User: The target is a DUF2795 domain-containing protein from Pseudonocardia sp., or possibly one domain of it, and the binder is an antibody Fv.

Target: MDQLTHVLAGMPYPAAFWQVIAWADYNGVDSQLREIMRKLPAKTYLSLRDVAVSLERCQLPPNSGNGSAGRPPRPA

Starting design: VH: EVQLVESGGGLVQPGGSLRLSCAASGFTFSSYAIHWVRQAPGKGLEWVAYIDLNIGLKSYADSVKGRFTISADTSKNTAYLQMNSLRAEDTAVYYCARNLNTSYPGLAYWGQGTLVTVSS VL: DIQMTQSPSSLSASVGDRVTITCRASQSIDDFLAWYQQKPGKAPKLLIYSASTLQSGVPSRFSGSRSGTDFTLTISSLQPEDFATYYCQQIDSLPFTFGQGTKVEIK

Structure prediction before any mutation:
């Protein structure tokens, strides 16, 4: 069962990353998915697929994806 | 120029009700979130509630849940805080505030505040 | 709810001093933290967002940093106009809680 589809059900798009996270929190997202969602790029999302693709990229090693895209890197 | 102006504060007895307004101008009202933040005399800031006008989400601090209701009228560019069953500990200056921009949620724009005093 | 613990609650410093204020989150908030300055009788003013990004118009003597769940606001050379109370706020999860504040007195 795709929990992302469940917790983002009914959310209006476009939505900024922090609105996506707030909606997921409102719908009781589990802590594992919530931790991954913290790494969403700071951009506007146009659809559930756009969020899903961005989350897949956030789980890749830093040198193979856009893990720093849309947000400034944190200090080491 | 982004402006937020609070109104509707005053003196009210415990158990009473009051409605605060936050009149907004200088931005596309329906694209942002409006927050209410209060500060009791001589005390720190306390987040109270928000309404995200873009996604239609509302949330409240536990201290006010069931007593306060946040709403907005987009035709008037105004957010409201309906405060019912008021208590002495609700005495505070109430600020409305808006997030920085559609990308970042920090509170960059604040009104001047309106004082609510709950006293016998 | 995420608790934000600020320290110290107050401090006194001289013009030109380096001032450090810390804020600790009760759980991970990544870099979703803001710092505000408030002068008596005025609304708060956003200084820093995303833990370390200066808001437009904020002097470069202000900086923010993060180490895990510990966050630091630094004023590299305190000026007379920096007399104020400083607050952190986490903006990771609702409710968006503030720290208790740190009053900075200029001596």
């Amino acid at each position: 069962m795709d929990q992302l589809t469940h917790v983002l059900a009914g959310m209006p798009y476009p939505a900024a990353f922090w609105q996506v996270i707030a909606w997921a929190d409102y719908n009781g997202v589990d802590s594992q998915l919530r931790e991954i969602m913290r790494k969403l790029p700071a951009k506007t999302y146009l659809s559930l697929r756009d969020v899903a693709v961005s989350l897949e990229r956030c789980q890749l090693p830093p040198n193979s994806g856009n893990g720093s895209a849309g947000r400034p890197p944190r200090p080491a | 120029e982004v402006q937020l102006v609070e109104s509707g504060g005053g003196l009210v007895q415990p158990g009473g009700s009051l409605r605060l307004s936050c009149a907004a101008s200088g931005f596309t009202f329906s694209s942002y979130a409006i927050h209410w933040v209060r500060q009791a005399p001589g005390k720190g800031l306390e987040w109270v509630a928000y309404i995200d006008l873009n996604i239609g989400l509302k949330s409240y601090a536990d201290s006010v849940k069931g007593r306060f209701t946040i709403s907005a009228d987009t035709s008037k560019n105004t957010a409201y805080l309906q405060m019912n069953s008021l208590r002495a500990e609700d005495t505070a200056v109430y600020y409305c505030a808006r997030n920085l921009n559609t990308s970042y949620p920090g509170l960059a724009y604040w009104g001047q505040g309106t004082l609510v005093t709950v006293s016998s | 709810d995420i608790q934000m613990t600020q320290s110290p609650s107050s401090l006194s410093a001289s013009v030109g001093d380096r001032v450090t204020i810390t804020c600790r989150a009760s759980q991970s908030i990544d870099d979703f933290l803001a710092w505000y300055q408030q002068k008596p009788g005025k609304a708060p003013k956003l200084l820093i967002y995303s833990a370390s990004t200066l808001q437009s118009g904020v002097p470069s003597r202000f900086s923010g940093s993060r180490s895990g769940t510990d966050f630091t606001l630094t004023i590299s050379s305190l000026q007379p106009e920096d007399f104020a109370t400083y607050y952190c706020q986490q903006i990771d999860s609702l409710p968006f809680t503030f720290g208790q504040g740190t009053k900075v007195e200029i001596k």

Where does the antibody sit?

Model: On a helical patch of the target that includes Phe17, Trp18, Gln19, Arg34 and Arg38, and on loops carrying Pro14, Thr44 and Arg74. Numbering runs sequentially along each chain, without an antibody scheme. These structures and outcomes all come from prediction, and no binding has been measured.

User: VH Asp52, in CDR-H2, hydrogen-bonds to the target's Gln19 and rests against it. Would Asp52 to Thr help or hurt the interaction?

Model: It is predicted to hurt. The variant has no reliable placement on the target. Threonine may lack the reach or charge that suits Gln19's amide.

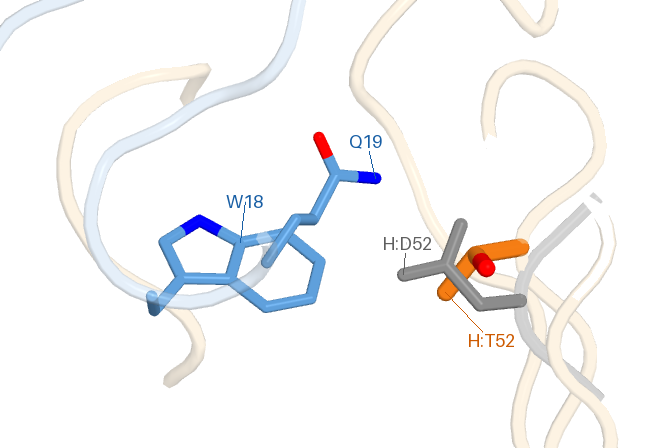
VH Asp52 to Thr beside the target's Trp18 and Gln19, with the old side chain gray, the new one orange and target residues blue. Only one of the repeated predictions is pictured each time, with dashes for its possible hydrogen bonds; some don't hold up in repeat predictions, and the text doesn't count them.

User: VH Pro105, in CDR-H3, lies against the target's Trp18. Is binding diminished with Pro105 to Leu?

Model: Yes, predicted binding is diminished, and the docking becomes uncertain. Leucine is also nonpolar, so proline's compact ring or backbone rigidity may be what counts.

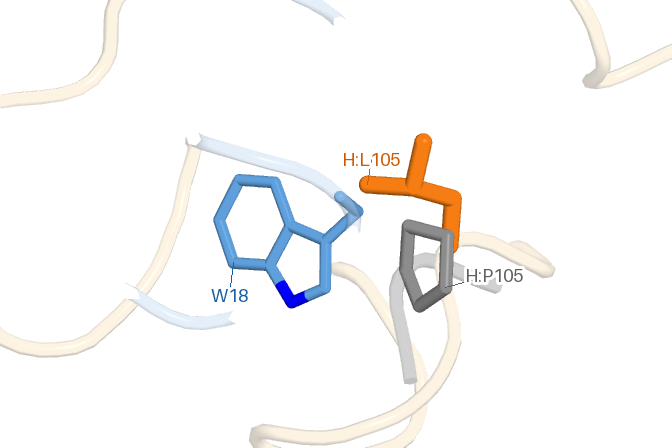
VH Pro105 to Leu near the target's Trp18.

User: VH Leu57, in CDR-H2, touches the target's Ala22 and Tyr26. Would Leu57 to Gly bind any differently?

Model: Yes, far more weakly in the prediction, with no dependable bound arrangement. Removing the side chain probably uncovers a nonpolar stretch of helix.

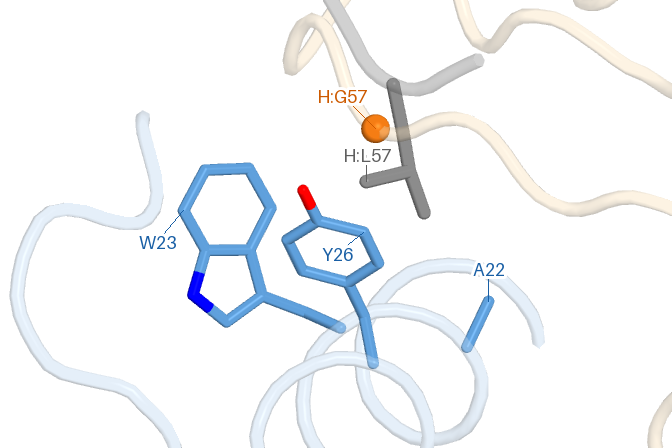
VH Leu57 to Gly with the target's Ala22, Trp23 and Tyr26.

User: VH Asn54, in the same loop, hydrogen-bonds to the target's Pro14 backbone and to Gln19, which it also leans on. Is Asn54 to Gln likely to hurt?

Model: No, the predicted interaction stays about the same. Glutamine keeps the Pro14 bond but loses Gln19, suggesting that this contact with Gln19 is dispensable. The design keeps Asn54.

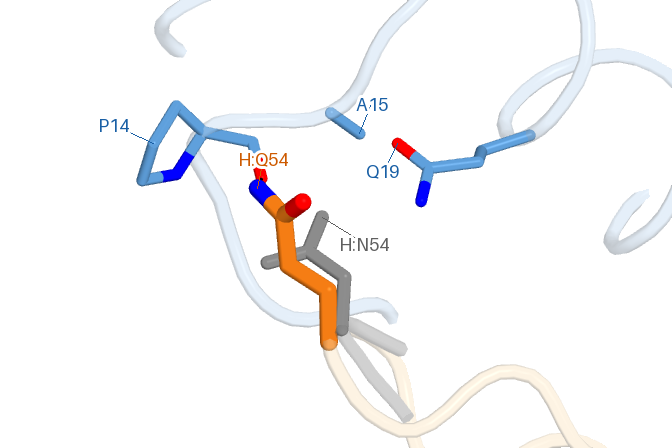
VH Asn54 to Gln near the target's Pro14, Ala15 and Gln19.

User: With VH Leu57 to Ser, replacing the leucine against the target's Ala22 and Tyr26, would the antibody hold on more firmly?

Model: No, it is expected to hold far less firmly, and its position is unclear. Like glycine, small polar serine presumably cannot replace leucine's hydrophobic bulk.

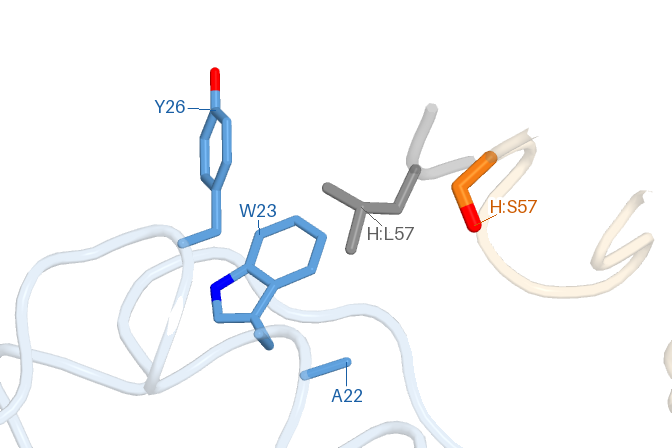
VH Leu57 to Ser beside the target's Ala22, Trp23 and Tyr26.

User: VL Phe32, in CDR-L1, sits against the target's Phe17 and Arg38. Would Phe32 to Asn help or hurt?

Model: It is predicted to help, and this becomes the best design so far. Asparagine only grazes the target's Phe17 and Arg71. VL Asp92 now nestles against Arg38, while VH Asn54 stops leaning on Gln19. A small polar residue may suit these arginine-rich surroundings, though the contacts don't clearly explain the gain.

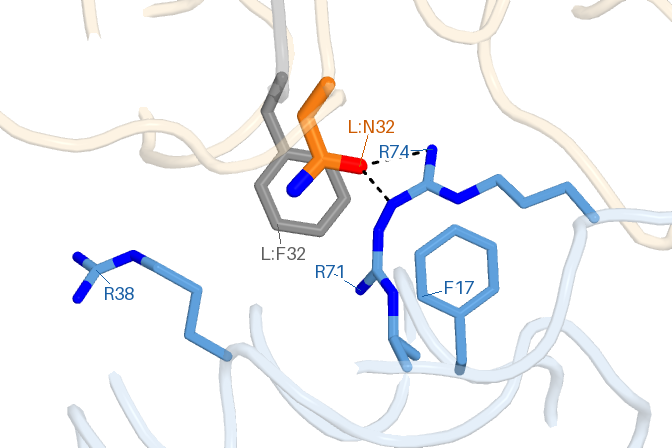
VL Phe32 to Asn among the target's Phe17, Arg38, Arg71 and Arg74.

User: On that design, is binding diminished by combining VH Ser103 to Ala, VH Pro105 to Glu and VL Ser50 to Pro? Ser103 brushes the target's Ala16, Phe17, Trp18 and Thr44, Pro105 rests on Phe17 and Trp18, and Ser50 has no lasting contact.

Model: Yes, predicted binding is greatly diminished, and no trustworthy complex emerges. Putting a charge against aromatic rings is a plausible cause, but the three mutations cannot be separated.

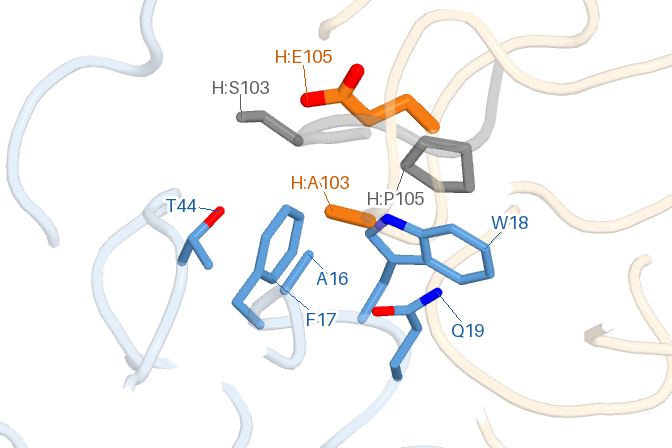
VH Ser103 to Ala and Pro105 to Glu, laid onto the earlier design's pose, with the target's Phe17, Trp18 and Thr44.

User: Would VH Leu57 to Met, Asn101 to Arg and Ser103 to His together bind differently from the best design so far? Leu57 covers the target's Ala22, Trp23 and Tyr26, Asn101 has no stable contact, and Ser103 skims the area around Trp18.

Model: Yes, much more weakly as modelled, with the placement in doubt. Methionine may fit the helix poorly, or arginine may be repelled by this basic site, but no single mutation can be blamed.

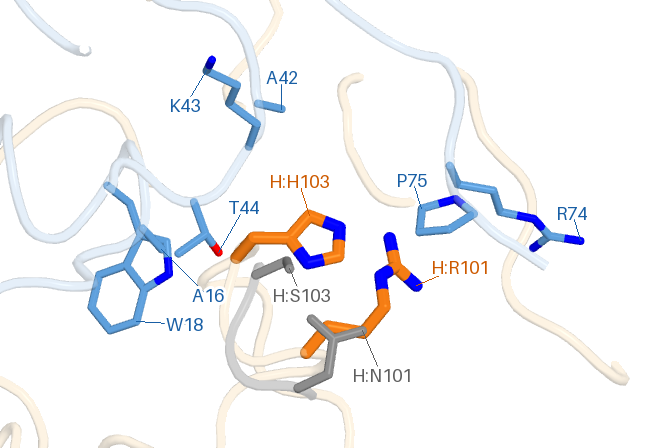
VH Ser103 to His and Asn101 to Arg near the target's Trp18, Lys43, Thr44 and Arg74.

User: VH Thr102, in CDR-H3, only lightly touches the target's Ala16 and Trp18 in the best design so far. Is Thr102 to Val likely to hurt?

Model: No, the computed interaction is about the same, and threonine stays. Valine's backbone hydrogen-bonds to the target's Trp18, and VL Ser50 gains a bond to Arg74. The two side chains are similar in shape, so the hydroxyl seems to matter little.

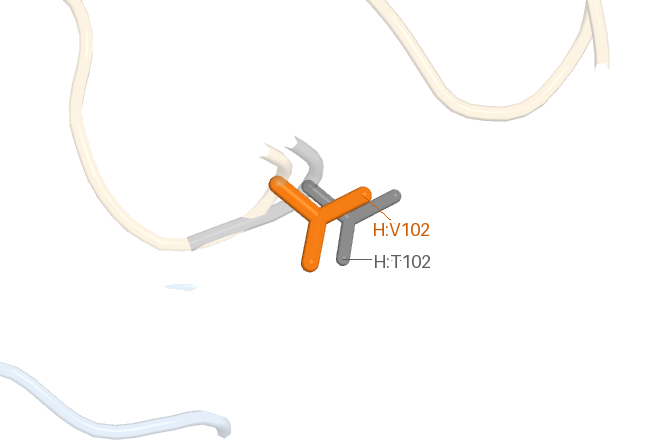
VH Thr102 to Val, with no target residue close enough to be drawn.

User: VL Asp92, in CDR-L3, forms salt bridges with the target's Arg34 and Arg38, lies against Arg38 and bonds to Arg34 through its backbone. Would Asp92 to Trp give a firmer hold?

Model: No, the predicted hold is weaker. Tryptophan spreads over the target's Phe17, Ile21, Met37 and Arg38, and VL Asn32 and Leu94 gain packing. However, the salt bridges vanish, VH Asn54 loses its Gln19 bond and VL Asp30 leaves Arg38. Extra nonpolar contact apparently cannot repay the lost charge pairing.

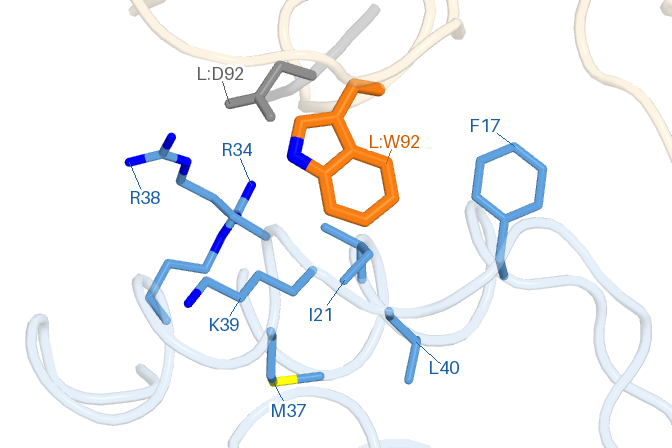
VL Asp92 to Trp among the target's Phe17, Ile21, Arg34, Met37 and Arg38.

User: Would VH Ser103 to Pro help or hurt, given serine's faint contact with the target's Ala16, Phe17, Trp18 and Thr44?

Model: It should help, by the prediction, and it joins VL Asn32 in the best design so far. Proline fits against the target's Ala42 and Lys43, and its backbone hydrogen-bonds to Trp18. Its ring may steady this version of CDR-H3.

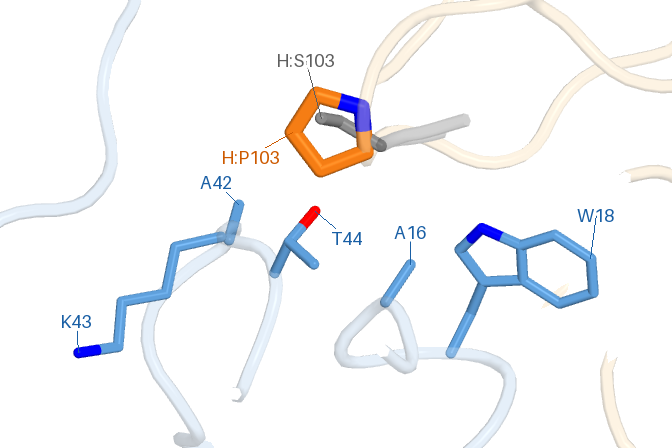
VH Ser103 to Pro near the target's Trp18, Ala42 and Lys43.

User: Is binding diminished if that design takes VH Leu100 to Gly, VL Ile29 to Thr and VL Ser93 to Pro? Leu100 has no persistent contact, Ile29 grazes the target's Arg38, and Ser93 hydrogen-bonds to Arg34.

Model: Yes, modelled binding is diminished. Gly100 and Thr29 touch no more than their predecessors, while Pro93 merely brushes the target's Arg34. VL Asp92 loses its backbone bond to Arg34, and VL Asp30 loses its Arg38 packing and a salt bridge with Arg74. The arginine contacts seem disturbed, though no mutation is isolated.

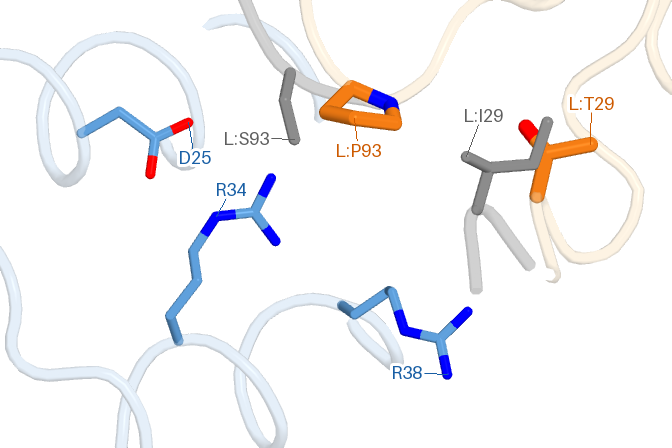
VL Ser93 to Pro and Ile29 to Thr with the target's Asp25, Arg34 and Arg38.

User: Would VH Pro103 to Asp, Tyr104 to Ser and Gly106 to Glu together change binding? Pro103 meets the target's Trp18, Ala42 and Lys43, Tyr104 rests on Ala42, and Gly106 makes no regular contact.

Model: Yes, predicted binding is stronger, making this the best design so far. Asp103 hydrogen-bonds to the target's Thr44 and touches Pro75, Ser104 skims Trp18 and Arg74, and Glu106 forms a salt bridge with Arg74, which VL Asp30 gives up. VH Ala33, Asp52 and the Thr102 backbone also engage Trp18. A more acidic loop plausibly suits this basic surface, but the credit belongs to the set.

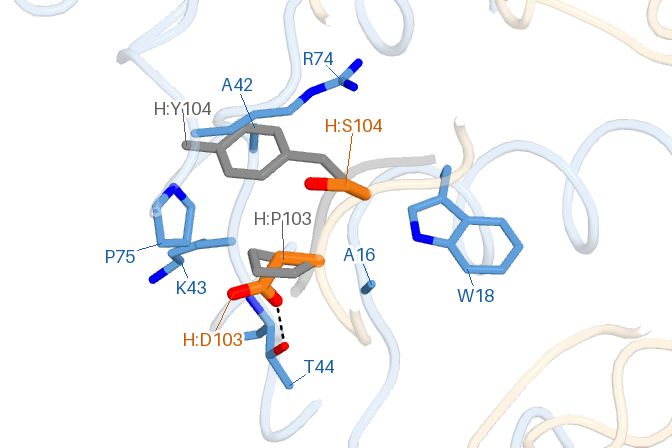
VH Pro103 to Asp and Tyr104 to Ser near the target's Trp18, Thr44, Arg74 and Pro75.

User: In that design, is VH Asp103 to Pro likely to hurt? The aspartate contacts the target's Thr44 and Pro75.

Model: Yes, it is predicted to hurt. Proline keeps the target's Pro75 and bonds to Arg74 through its backbone, but the Thr44 bond goes and VH Asp52 slips off Trp18. Proline beats serine in the earlier loop, yet alongside Ser104 and Glu106, aspartate's charge and hydrogen bond appear more useful.

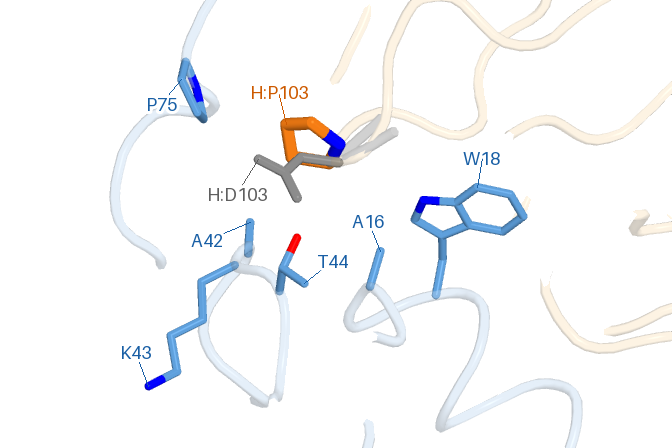
VH Asp103 to Pro with the target's Trp18, Thr44 and Pro75.

User: Would VH Asn101 to Asp, VH Asp103 to Pro and VL Ile29 to Thr together hold more firmly than the best design so far? Asn101 grazes the target's Pro75 and Ala76, Asp103 meets Thr44 and Pro75, and Ile29 brushes Arg38.

Model: No, far less firmly in the prediction. Asp101 has no consistent contact, Thr29 still brushes the target's Arg38, and Pro103 returns to Trp18, Ala42 and Lys43. VL Ser50 gains an Arg74 bond, but VH Asp52 and Thr102 lose their hold on Trp18. The drop exceeds that of Pro103 alone, so one or both other mutations probably contribute.

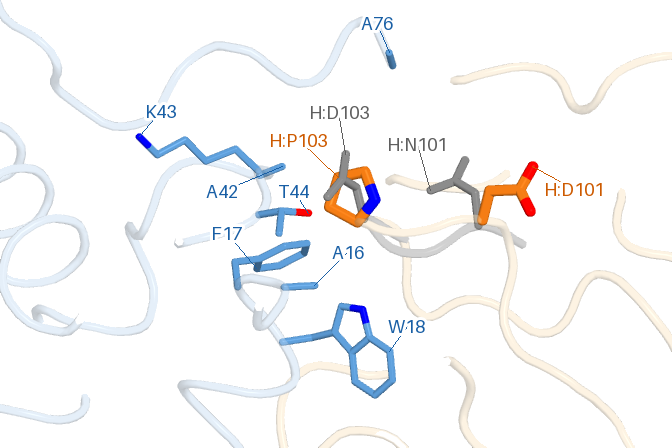
VH Asp103 to Pro and Asn101 to Asp near the target's Trp18, Ala42, Lys43 and Ala76.

User: Which design comes out best overall?

Model: The one carrying VL Phe32 to Asn with VH Ser103 to Asp, Tyr104 to Ser and Gly106 to Glu. It is predicted to be far better than the start, with moderate confidence in its interface.

Final design: VH: EVQLVESGGGLVQPGGSLRLSCAASGFTFSSYAIHWVRQAPGKGLEWVAYIDLNIGLKSYADSVKGRFTISADTSKNTAYLQMNSLRAEDTAVYYCARNLNTDSPELAYWGQGTLVTVSS VL: DIQMTQSPSSLSASVGDRVTITCRASQSIDDNLAWYQQKPGKAPKLLIYSASTLQSGVPSRFSGSRSGTDFTLTISSLQPEDFATYYCQQIDSLPFTFGQGTKVEIK

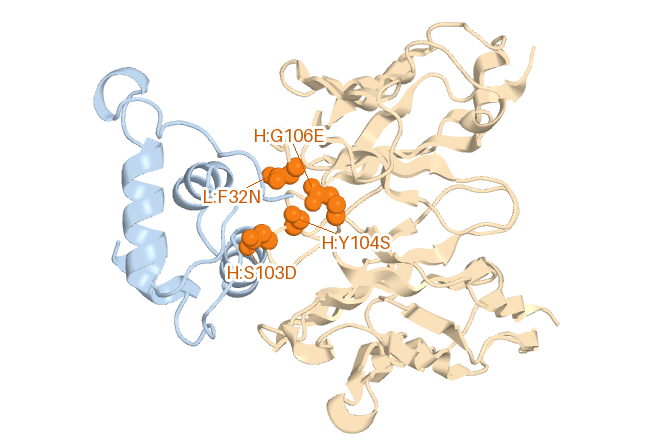
The whole final complex, with the target pale blue, the binder pale orange and side chains that differ from the start as orange spheres.

User: What does this target want from a binder?

Model: The predictions favor close packing around the target's Trp18, where VH Pro105 sits with Ala33 and Asn99. They favor VH Asp52 at Gln19, an amide at VH position 54 for the Pro14 backbone, and hydrophobic VH Ile55 and Leu57 along the helix bearing Trp23.

Toward the target's arginines, they favor acidic or small polar residues: VL Asp92 for Arg34 and Arg38, VL Asn32, which in the final design hydrogen-bonds to Arg71 and Arg74, and a CDR-H3 presenting Glu106 to Arg74 and Asp103 to Thr44.

They disfavor shrinking VH Leu57, replacing VH Pro105, swapping VH Asp52 for threonine, and trading VL Asp92's salt bridges for aromatic bulk.